# Side-chain changes in a nanobody designed against a peptide synthase

The site on this target, a peptide synthase from Pseudomonadota (possibly a single domain of it), mixes aromatic rings with charges of both signs across helices and loops. A binder must cover the rings while compensating any polar group that it takes out of water. The binder here is a 124-residue nanobody. All structures and outcomes below are computed, and none comes from an experiment.

Target sequence: MKDKIKKIYSEELNYPALSEQDDFYDVGGHSLIMTKIRKRFISELNLNVPIDSLFRYLTVESLYNHIK

Starting nanobody: QVQLQQSGGGLVQAGGSLRLSCAASGRTFSSYDLGWFRQAPGKEREFVGGIILRDDYTTYADSVRGRFTISRDDAKATVYLQMNSLKPEDTAVYYCATRLPGKTMDTPEGYGIWGQGTQVTVSS

Modelled complex:
């Protein structure tokens, strides 16, 4: 699960070296990218995470710990 | 180095409104994320709401959603907390703070620089 989440983040951010501890905004994130990430969570992972959770938990690690 | 100067606050009757201000001194106002917290006597600081300035995204604790609004004035390097429909339970010292990179928005441990606090008292 966590590896699949990180893959989606790294692809949408166009940042292959993304770590689980990287802050979404520090590596070039913005709201449009977050919307695309959420759509892929739904379509690829069957995860219906509220968009507000993605904005509150701005690292892959913190988001995963919230939803697991 | 950034410093946060808070203003506003005071005594208001239940149902009333107040606007708190959090003015940043420093170069890079728009690169900060700010959170608002409050602390009632004998309680821990609790999250009220936050703003991601780079993306103009706001989020709120459930207890204040629909009553409180966060806004900004970039020319004054200031973030505001508009508090409407105030209740006695909203009585607390309110703090603004800057979020540390990589930290969650809704916990005090995720924040590095804190304003001095502003008392809000809501009488019944």
């Amino acid at each position: 699960m966590k590896d699949k989440i990180k893959k989606i983040y790294s692809e949408e951010l166009n940042y292959p070296a993304l770590s689980e501890q990287d802050d979404f905004y520090d590596v070039g994130g913005h709201s449009l990218i977050m919307t695309k990430i959420r759509k892929r969570f739904i379509s690829e992972l069957n995860l219906n995470v509220p968009i507000d959770s993605l904005f509150r938990y701005l690292t892959v690690e913190s988001l995963y710990n919230h939803i697991k | 180095q950034v410093q946060l100067q808070q203003s506003g606050g005071g005594l208001v009757q239940a149902g009333g409104s107040l606007r708190l201000s959090c003015a940043a001194s420093g170069r890079t106002f728009s690169s900060y994320d700010l959170g608002w917290f409050r602390q009632a006597p004998g309680k821990e600081r609790e999250f009220v709401g936050g703003i991601i300035l780079r993306d103009d995204y706001t989020t709120y604790a459930d207890s204040v959603r629909g009553r409180f609004t966060i806004s900004r004035d970039d020319a004054k390097a200031t973030v505001y907390l508009q508090m409407n429909s105030l209740k006695p339970e909203d009585t607390a010292v309110y703090y603004c703070a800057t979020r540390l990179p990589g930290k969650t928005m809704d916990t005090p441990e995720g924040y590095g620089i804190w304003g001095q606090g502003t008392q809000v008292t809501v009488s019944s």

Numbering runs sequentially along each chain, not by an antibody scheme. In the starting model, the nanobody's CDR2 faces target Y25, D26, H30, S31, D52, F55 and R56, while CDR3 meets target D23, R56 and Y57. Each step makes one or more changes to the incumbent, the best design so far, and is judged against it. All changes are in the nanobody.

## 1. G102L

G102L, in CDR3, is predicted to be very harmful. The glycine's backbone hydrogen-bonds to target D23, whereas the leucine variant cannot be placed reliably on the target. Glycine allows backbone angles and close approaches that other residues disfavor, and the loop may need that freedom to reach the aspartate.

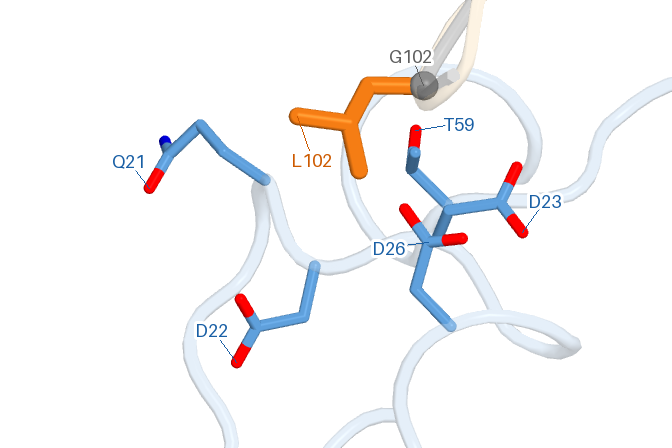
G102L near target D22, D23 and D26, with the old side chain in gray, the new one in orange and target residues in blue. Throughout, dashed lines are the polar contacts of just the one model drawn; the text goes by what most predictions agree on, which may be fewer bonds.

## 2. I52Y/R99H

Together, I52Y and R99H are predicted to impair binding severely, and the modelled complex becomes uncertain. In the incumbent, CDR2's I52 rests against target Y25 and F55, and CDR3's R99 forms a salt bridge with target D23. Tyrosine may crowd the rings, while histidine is shorter than arginine and mostly neutral. Either could be responsible.

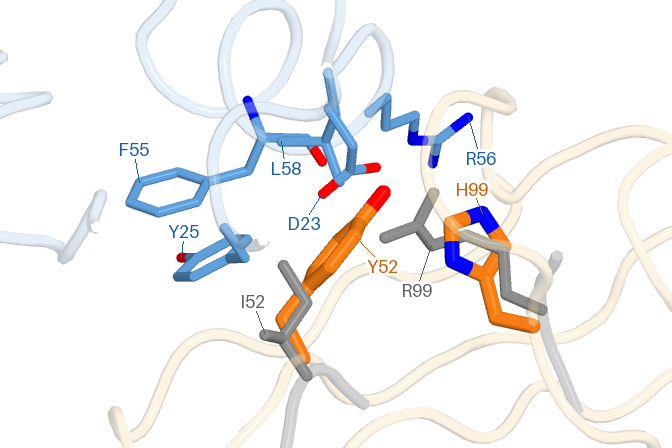
I52Y/R99H overlaid on the incumbent's pose, with target D23, Y25 and F55.

## 3. D55L

A large loss of binding is predicted for D55L. This CDR2 aspartate hydrogen-bonds to target Y25 and to both the side chain and backbone of S31, while lying against those residues and H30. Leucine has a similar shape but no polar side-chain atoms, which probably explains why no dependable binding mode remains.

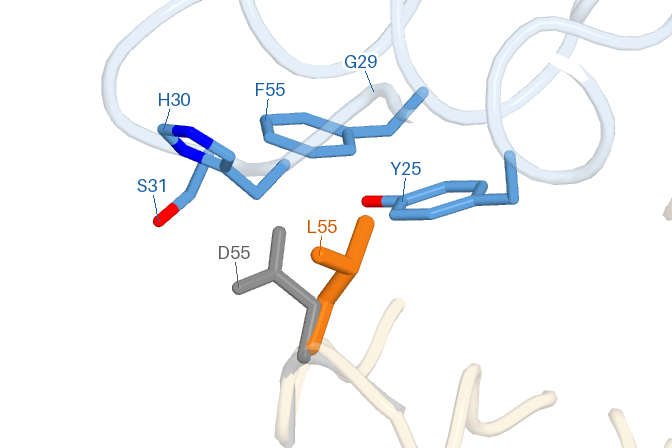
D55L overlaid on the incumbent's pose, with target Y25, H30 and S31.

## 4. M105Y

M105Y, in CDR3, is predicted to be harmful. The methionine makes a backbone-to-backbone hydrogen bond with target R56, and the variant's placement is uncertain. Tyrosine could in principle make the same bond, so the contact alone does not explain the result; the rigid ring may displace the loop.

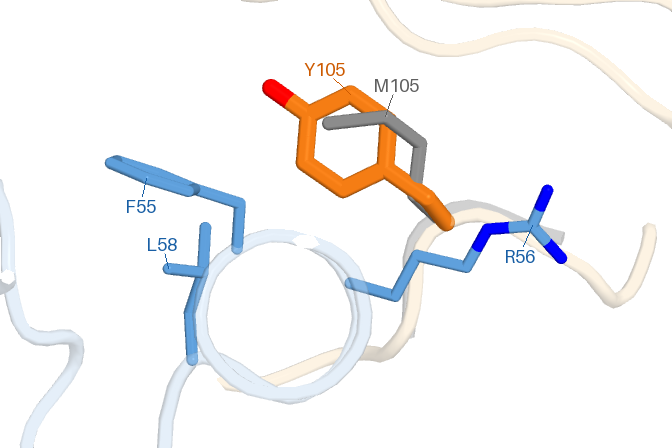
M105Y beside target F55, R56 and L58.

## 5. G102R/T104H

The CDR3 pair G102R/T104H is predicted to impair binding. Before the change, G102 bonds through its backbone to target D23 and T104 leans on target Y57; afterwards, no contacts can be assigned with assurance. An arginine near an aspartate looks attractive, but losing glycine may outweigh any charge benefit. The histidine's share is unknown.

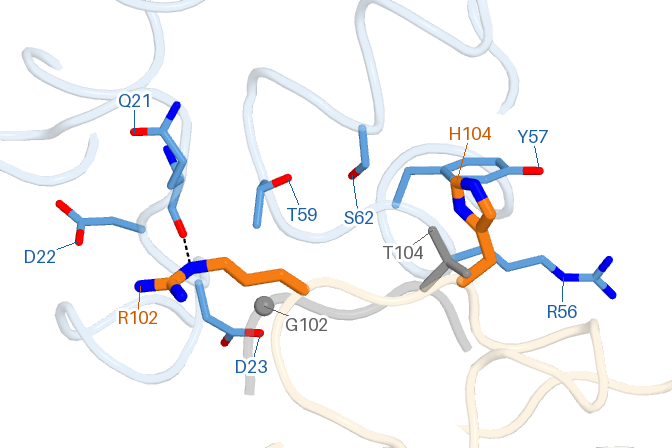
G102R/T104H with target D22, D23, R56 and Y57.

## 6. R99V

On its own, R99V is predicted to be highly harmful, leaving the nanobody without a well-defined position on the target. Valine has neither the reach nor the charge to keep the salt bridge to target D23. This suggests that losing the arginine could have sufficed for the outcome of step 2.

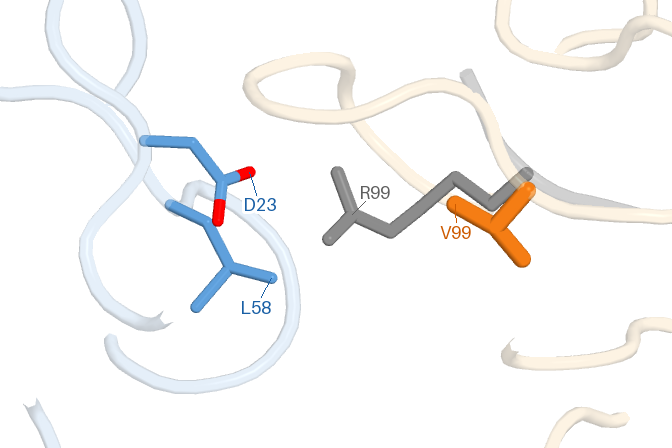
R99V overlaid on the incumbent's pose, with target D23 and L58.

## 7. G102P/T104I

Binding is predicted to be impaired by G102P/T104I, and the docked arrangement is unreliable. Proline restricts the backbone and lacks an amide hydrogen, so it is a poor candidate to preserve the glycine's bond to target D23. Isoleucine might suit the neighboring contact with target Y57, but its effect is not isolated.

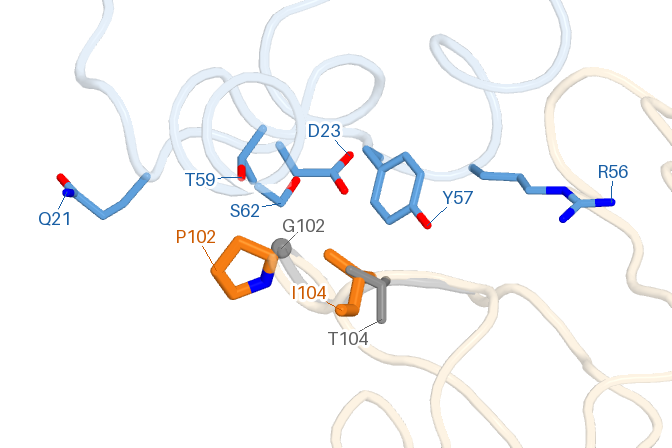
G102P/T104I with target D23, R56 and Y57.

## 8. D55T

D55T is predicted to impair binding greatly. The aspartate's hydrogen bonds to target Y25 and S31 give way to an ill-defined complex. Threonine is polar, but shorter, uncharged and branched close to the backbone. Taken with D55L, this suggests that the position needs the carboxylate's charge and geometry.

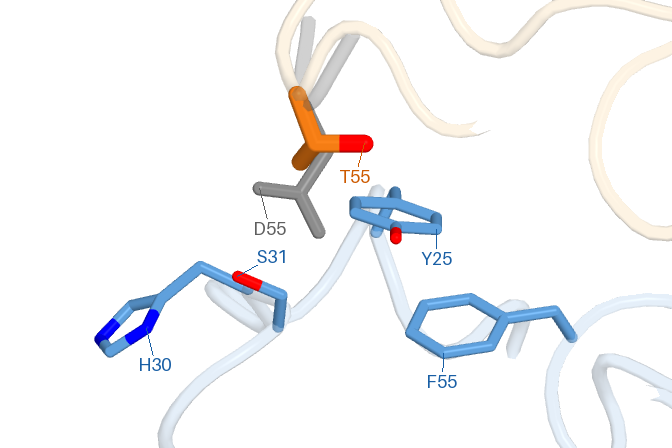
D55T overlaid on the incumbent's pose, with target Y25, H30 and S31.

## 9. R54P/Y57R

Combining R54P and Y57R in CDR2 is predicted to be very harmful, with no trustworthy placement. Nanobody R54 lies along target Y25 and pairs with D26, while nanobody Y57 hydrogen-bonds to target D52 and touches F55. Proline may distort the loop, and arginine gives up ring-to-ring contact, but the two effects cannot be separated.

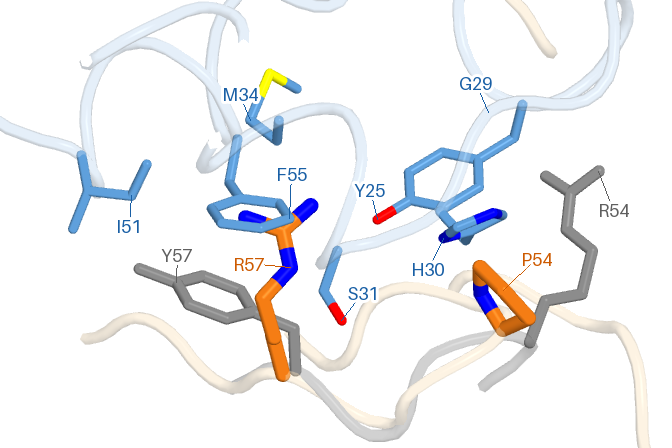
R54P/Y57R overlaid on the incumbent's pose, with target Y25, I51 and F55.

## 10. T59K

T59K, in CDR2, is predicted to be harmful. The threonine hydrogen-bonds to both target D52 and R56, as a hydroxyl can by donating and accepting. Lysine could pair with the aspartate, but it is much longer and would repel the arginine, which may be why the interface is no longer well determined.

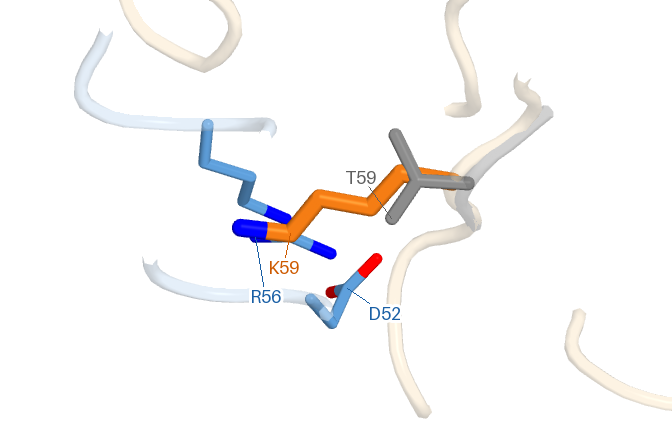
T59K overlaid on the incumbent's pose, with target D52 and R56.

## 11. R54N/P101I

For R54N/P101I, the prediction is a severe impairment of binding. Asparagine cannot reproduce the arginine's salt bridge to target D26 and offers Y25 less surface. CDR3's P101 only grazes target D23 and D26, but may hold its loop in shape. The variant's position is uncertain, and neither change can be singled out.

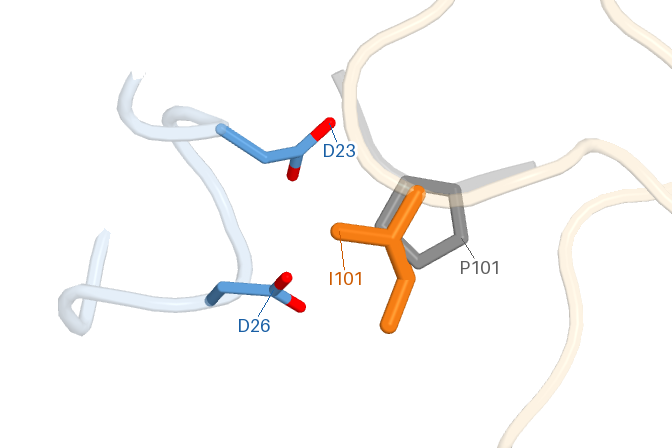
P101I overlaid on the incumbent's pose, with target D23 and D26.

## 12. T59Q

T59Q is predicted to be strongly harmful, and the threonine's bonds to target D52 and R56 have no reliable counterpart in the variant. Glutamine is neutral and can both donate and accept, so charge cannot be the whole problem at this position. Excess length is a plausible explanation for both glutamine and lysine.

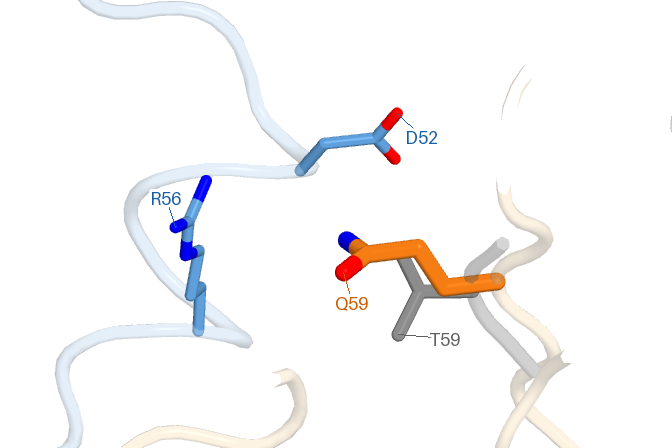
T59Q beside target D52 and R56.

## 13. I52M

I52M is predicted to be harmless but no improvement, so the incumbent stays. Methionine keeps the isoleucine's contact with target Y25 and exchanges F55 for L58. Elsewhere, framework R65 gains a salt bridge to target D52. A flexible hydrophobic chain apparently fits here, with the contacts gained roughly offsetting the one lost.

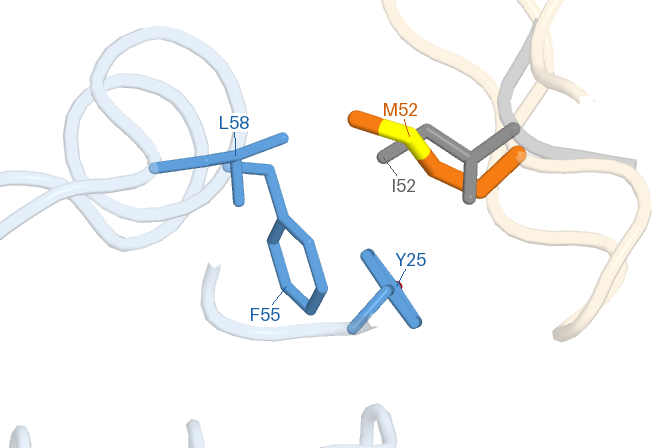
I52M among target Y25, F55 and L58.

## 14. T104V/D106V

The CDR3 changes T104V/D106V are predicted to improve binding, and the variant becomes the incumbent. V104 keeps the threonine's contact with target Y57. V106 still lies against target R56 but gives up the aspartate's salt bridge. Nanobody P101 settles against target D23, and framework F47 loses touch with R56.

Nonpolar side chains may suit the tyrosine ring and the arginine's hydrocarbon stem, and they cost less to remove from water. The gain belongs to the pair, since neither valine is tested alone.

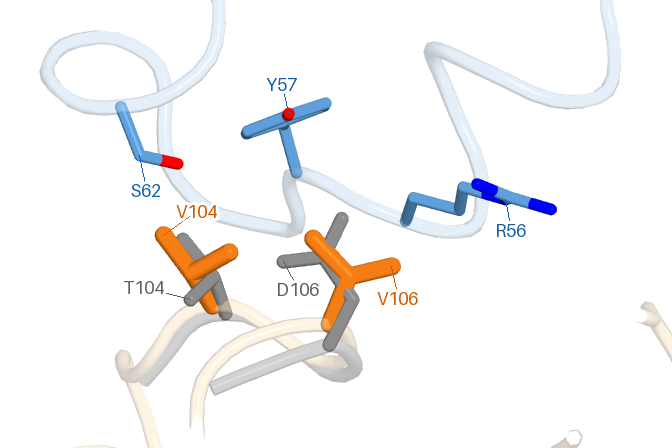
T104V/D106V with target R56, Y57 and S62.

## 15. K103R/V104S

K103R/V104S is predicted to be harmful. Neither lysine nor arginine at CDR3 position 103 engages the target consistently. Serine still touches target Y57, but nanobody P101 loses its contact with target D23. The smaller, polar serine probably covers the ring less well than valine, although the arginine may also contribute.

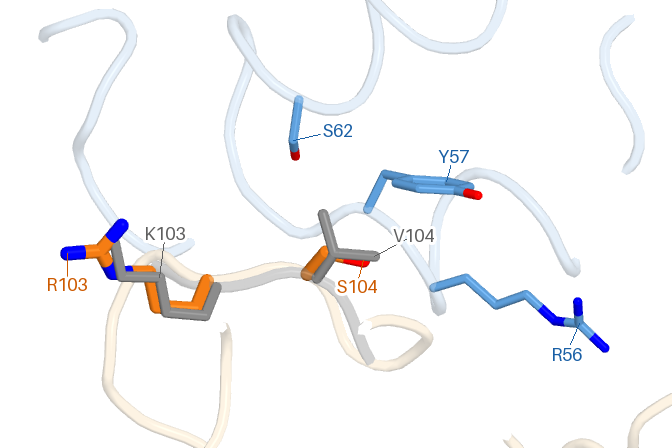
K103R/V104S with target R56, Y57 and S62.

## 16. D55T/Y57L

A major impairment of binding is predicted for D55T/Y57L, and the complex is poorly defined. Threonine again replaces the carboxylate that bonds to target Y25 and S31. Leucine removes the ring that lies against target D52 and F55, along with the hydroxyl that bonds to D52. Since D55T alone was very harmful in step 8, little can be inferred about the leucine.

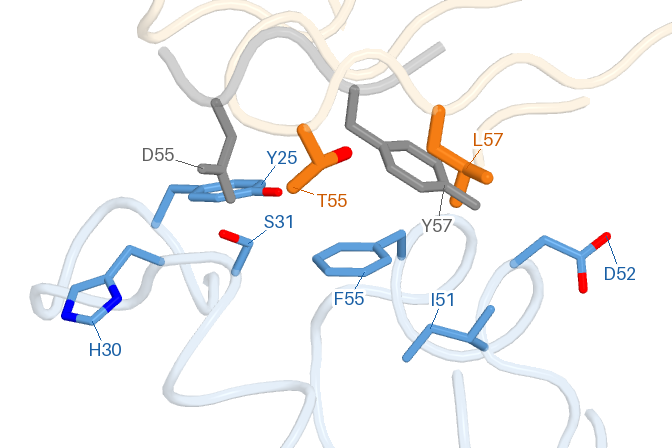
D55T/Y57L with target Y25, S31, D52 and F55.

## 17. T28D/K103G

T28D in CDR1 with K103G in CDR3 is predicted to improve binding greatly, and both changes are carried forward. Neither position makes lasting contact with the target, before or after. Nanobody R99 gains a contact with target L58, while P101 loses its contact with target D23.

These shifts do not readily explain so large a gain. Glycine may let CDR3 settle more comfortably, or the more negative net charge may matter, but neither change is isolated.

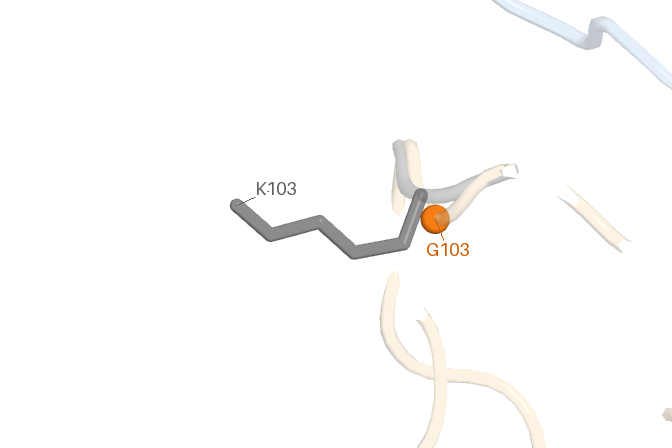
K103G, with no target residue close enough to be drawn.

## 18. D33S

D33S, in CDR1, is predicted to be helpful and joins the incumbent. Neither aspartate nor serine holds a contact with the target, and the only interface difference is that nanobody R54 loses its salt bridge to target D26. The contacts therefore do not account for the gain; removing a charge near the binding loops may act indirectly.

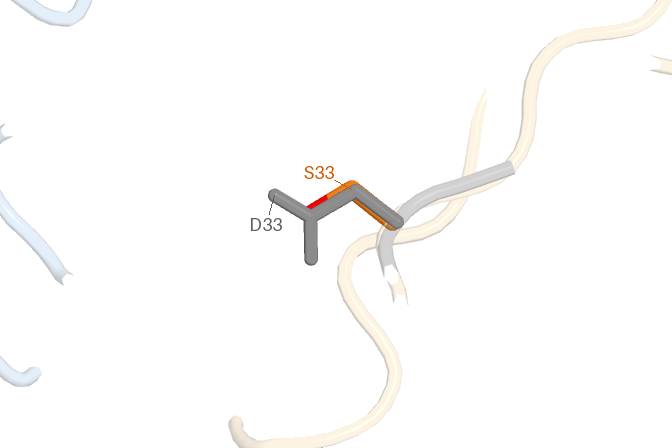
D33S, with no target residue near enough to appear.

## 19. I52V/R99G

I52V/R99G is predicted to be very harmful, with no dependable placement on the target. Valine shortens the side chain that meets target Y25 and F55, and glycine removes the salt bridge to target D23. The latter could be enough, given step 6, so the effect of valine at position 52 remains unresolved.

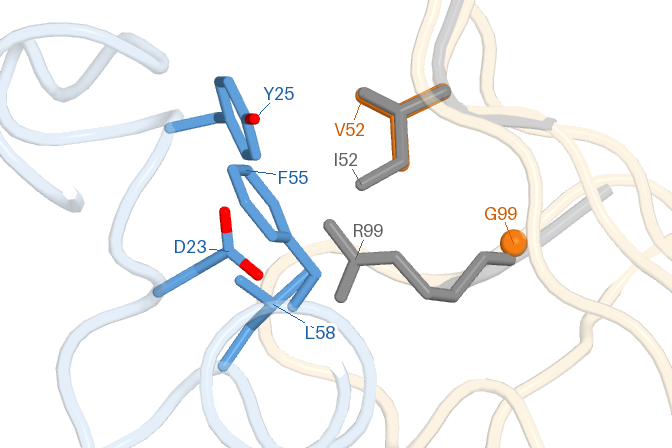
I52V/R99G overlaid on the incumbent's pose, with target D23, Y25, F55 and L58.

## The resulting design

The best design is the incumbent from step 18, carrying T28D/D33S/K103G/T104V/D106V. It is predicted to bind far better than the starting nanobody, and its interface is modelled with confidence.

Final nanobody: QVQLQQSGGGLVQAGGSLRLSCAASGRDFSSYSLGWFRQAPGKEREFVGGIILRDDYTTYADSVRGRFTISRDDAKATVYLQMNSLKPEDTAVYYCATRLPGGVMVTPEGYGIWGQGTQVTVSS

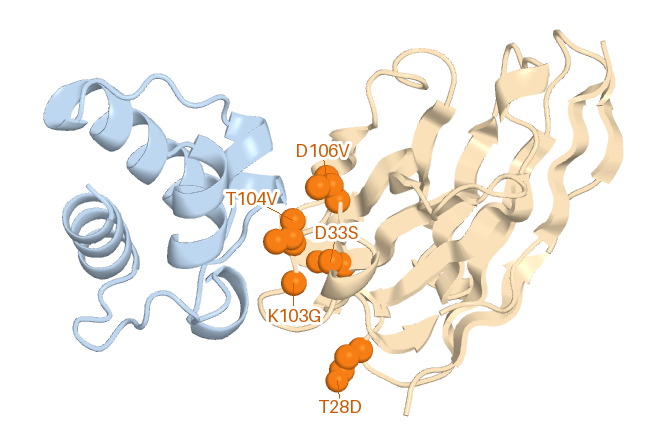
The whole final complex, with the target in pale blue, the nanobody in pale orange and side chains that differ from the start as orange spheres.

## What the target wants from a binder

In CDR2, the predictions favor a carboxylate at position 55 for target Y25 and S31, and a short hydroxyl side chain at 59 for target D52 and R56. Position 52 suits an aliphatic residue, isoleucine or methionine, against target Y25. Nanobody R54 and Y57 cover target Y25 and F55 respectively and appear worth keeping, though each is changed only in combination.

In CDR3, the predictions favor arginine at 99 and glycine at 102, both engaging target D23. They also favor retaining M105, whose backbone bonds to target R56, as does that of framework Y60. Paired valines at 104 and 106 suit target Y57 and R56. Outside the direct contacts, S33 and the D28/G103 combination are preferred.

The changes to avoid, on these predictions, are replacing nanobody D55, R99 or G102, lengthening the side chain at 59, and putting tyrosine at 105. Salt bridges need individual judgment: every variant lacking the arginine that pairs with target D23 fares far worse, whereas the bridges to target D26 and R56 disappear in steps predicted to improve binding.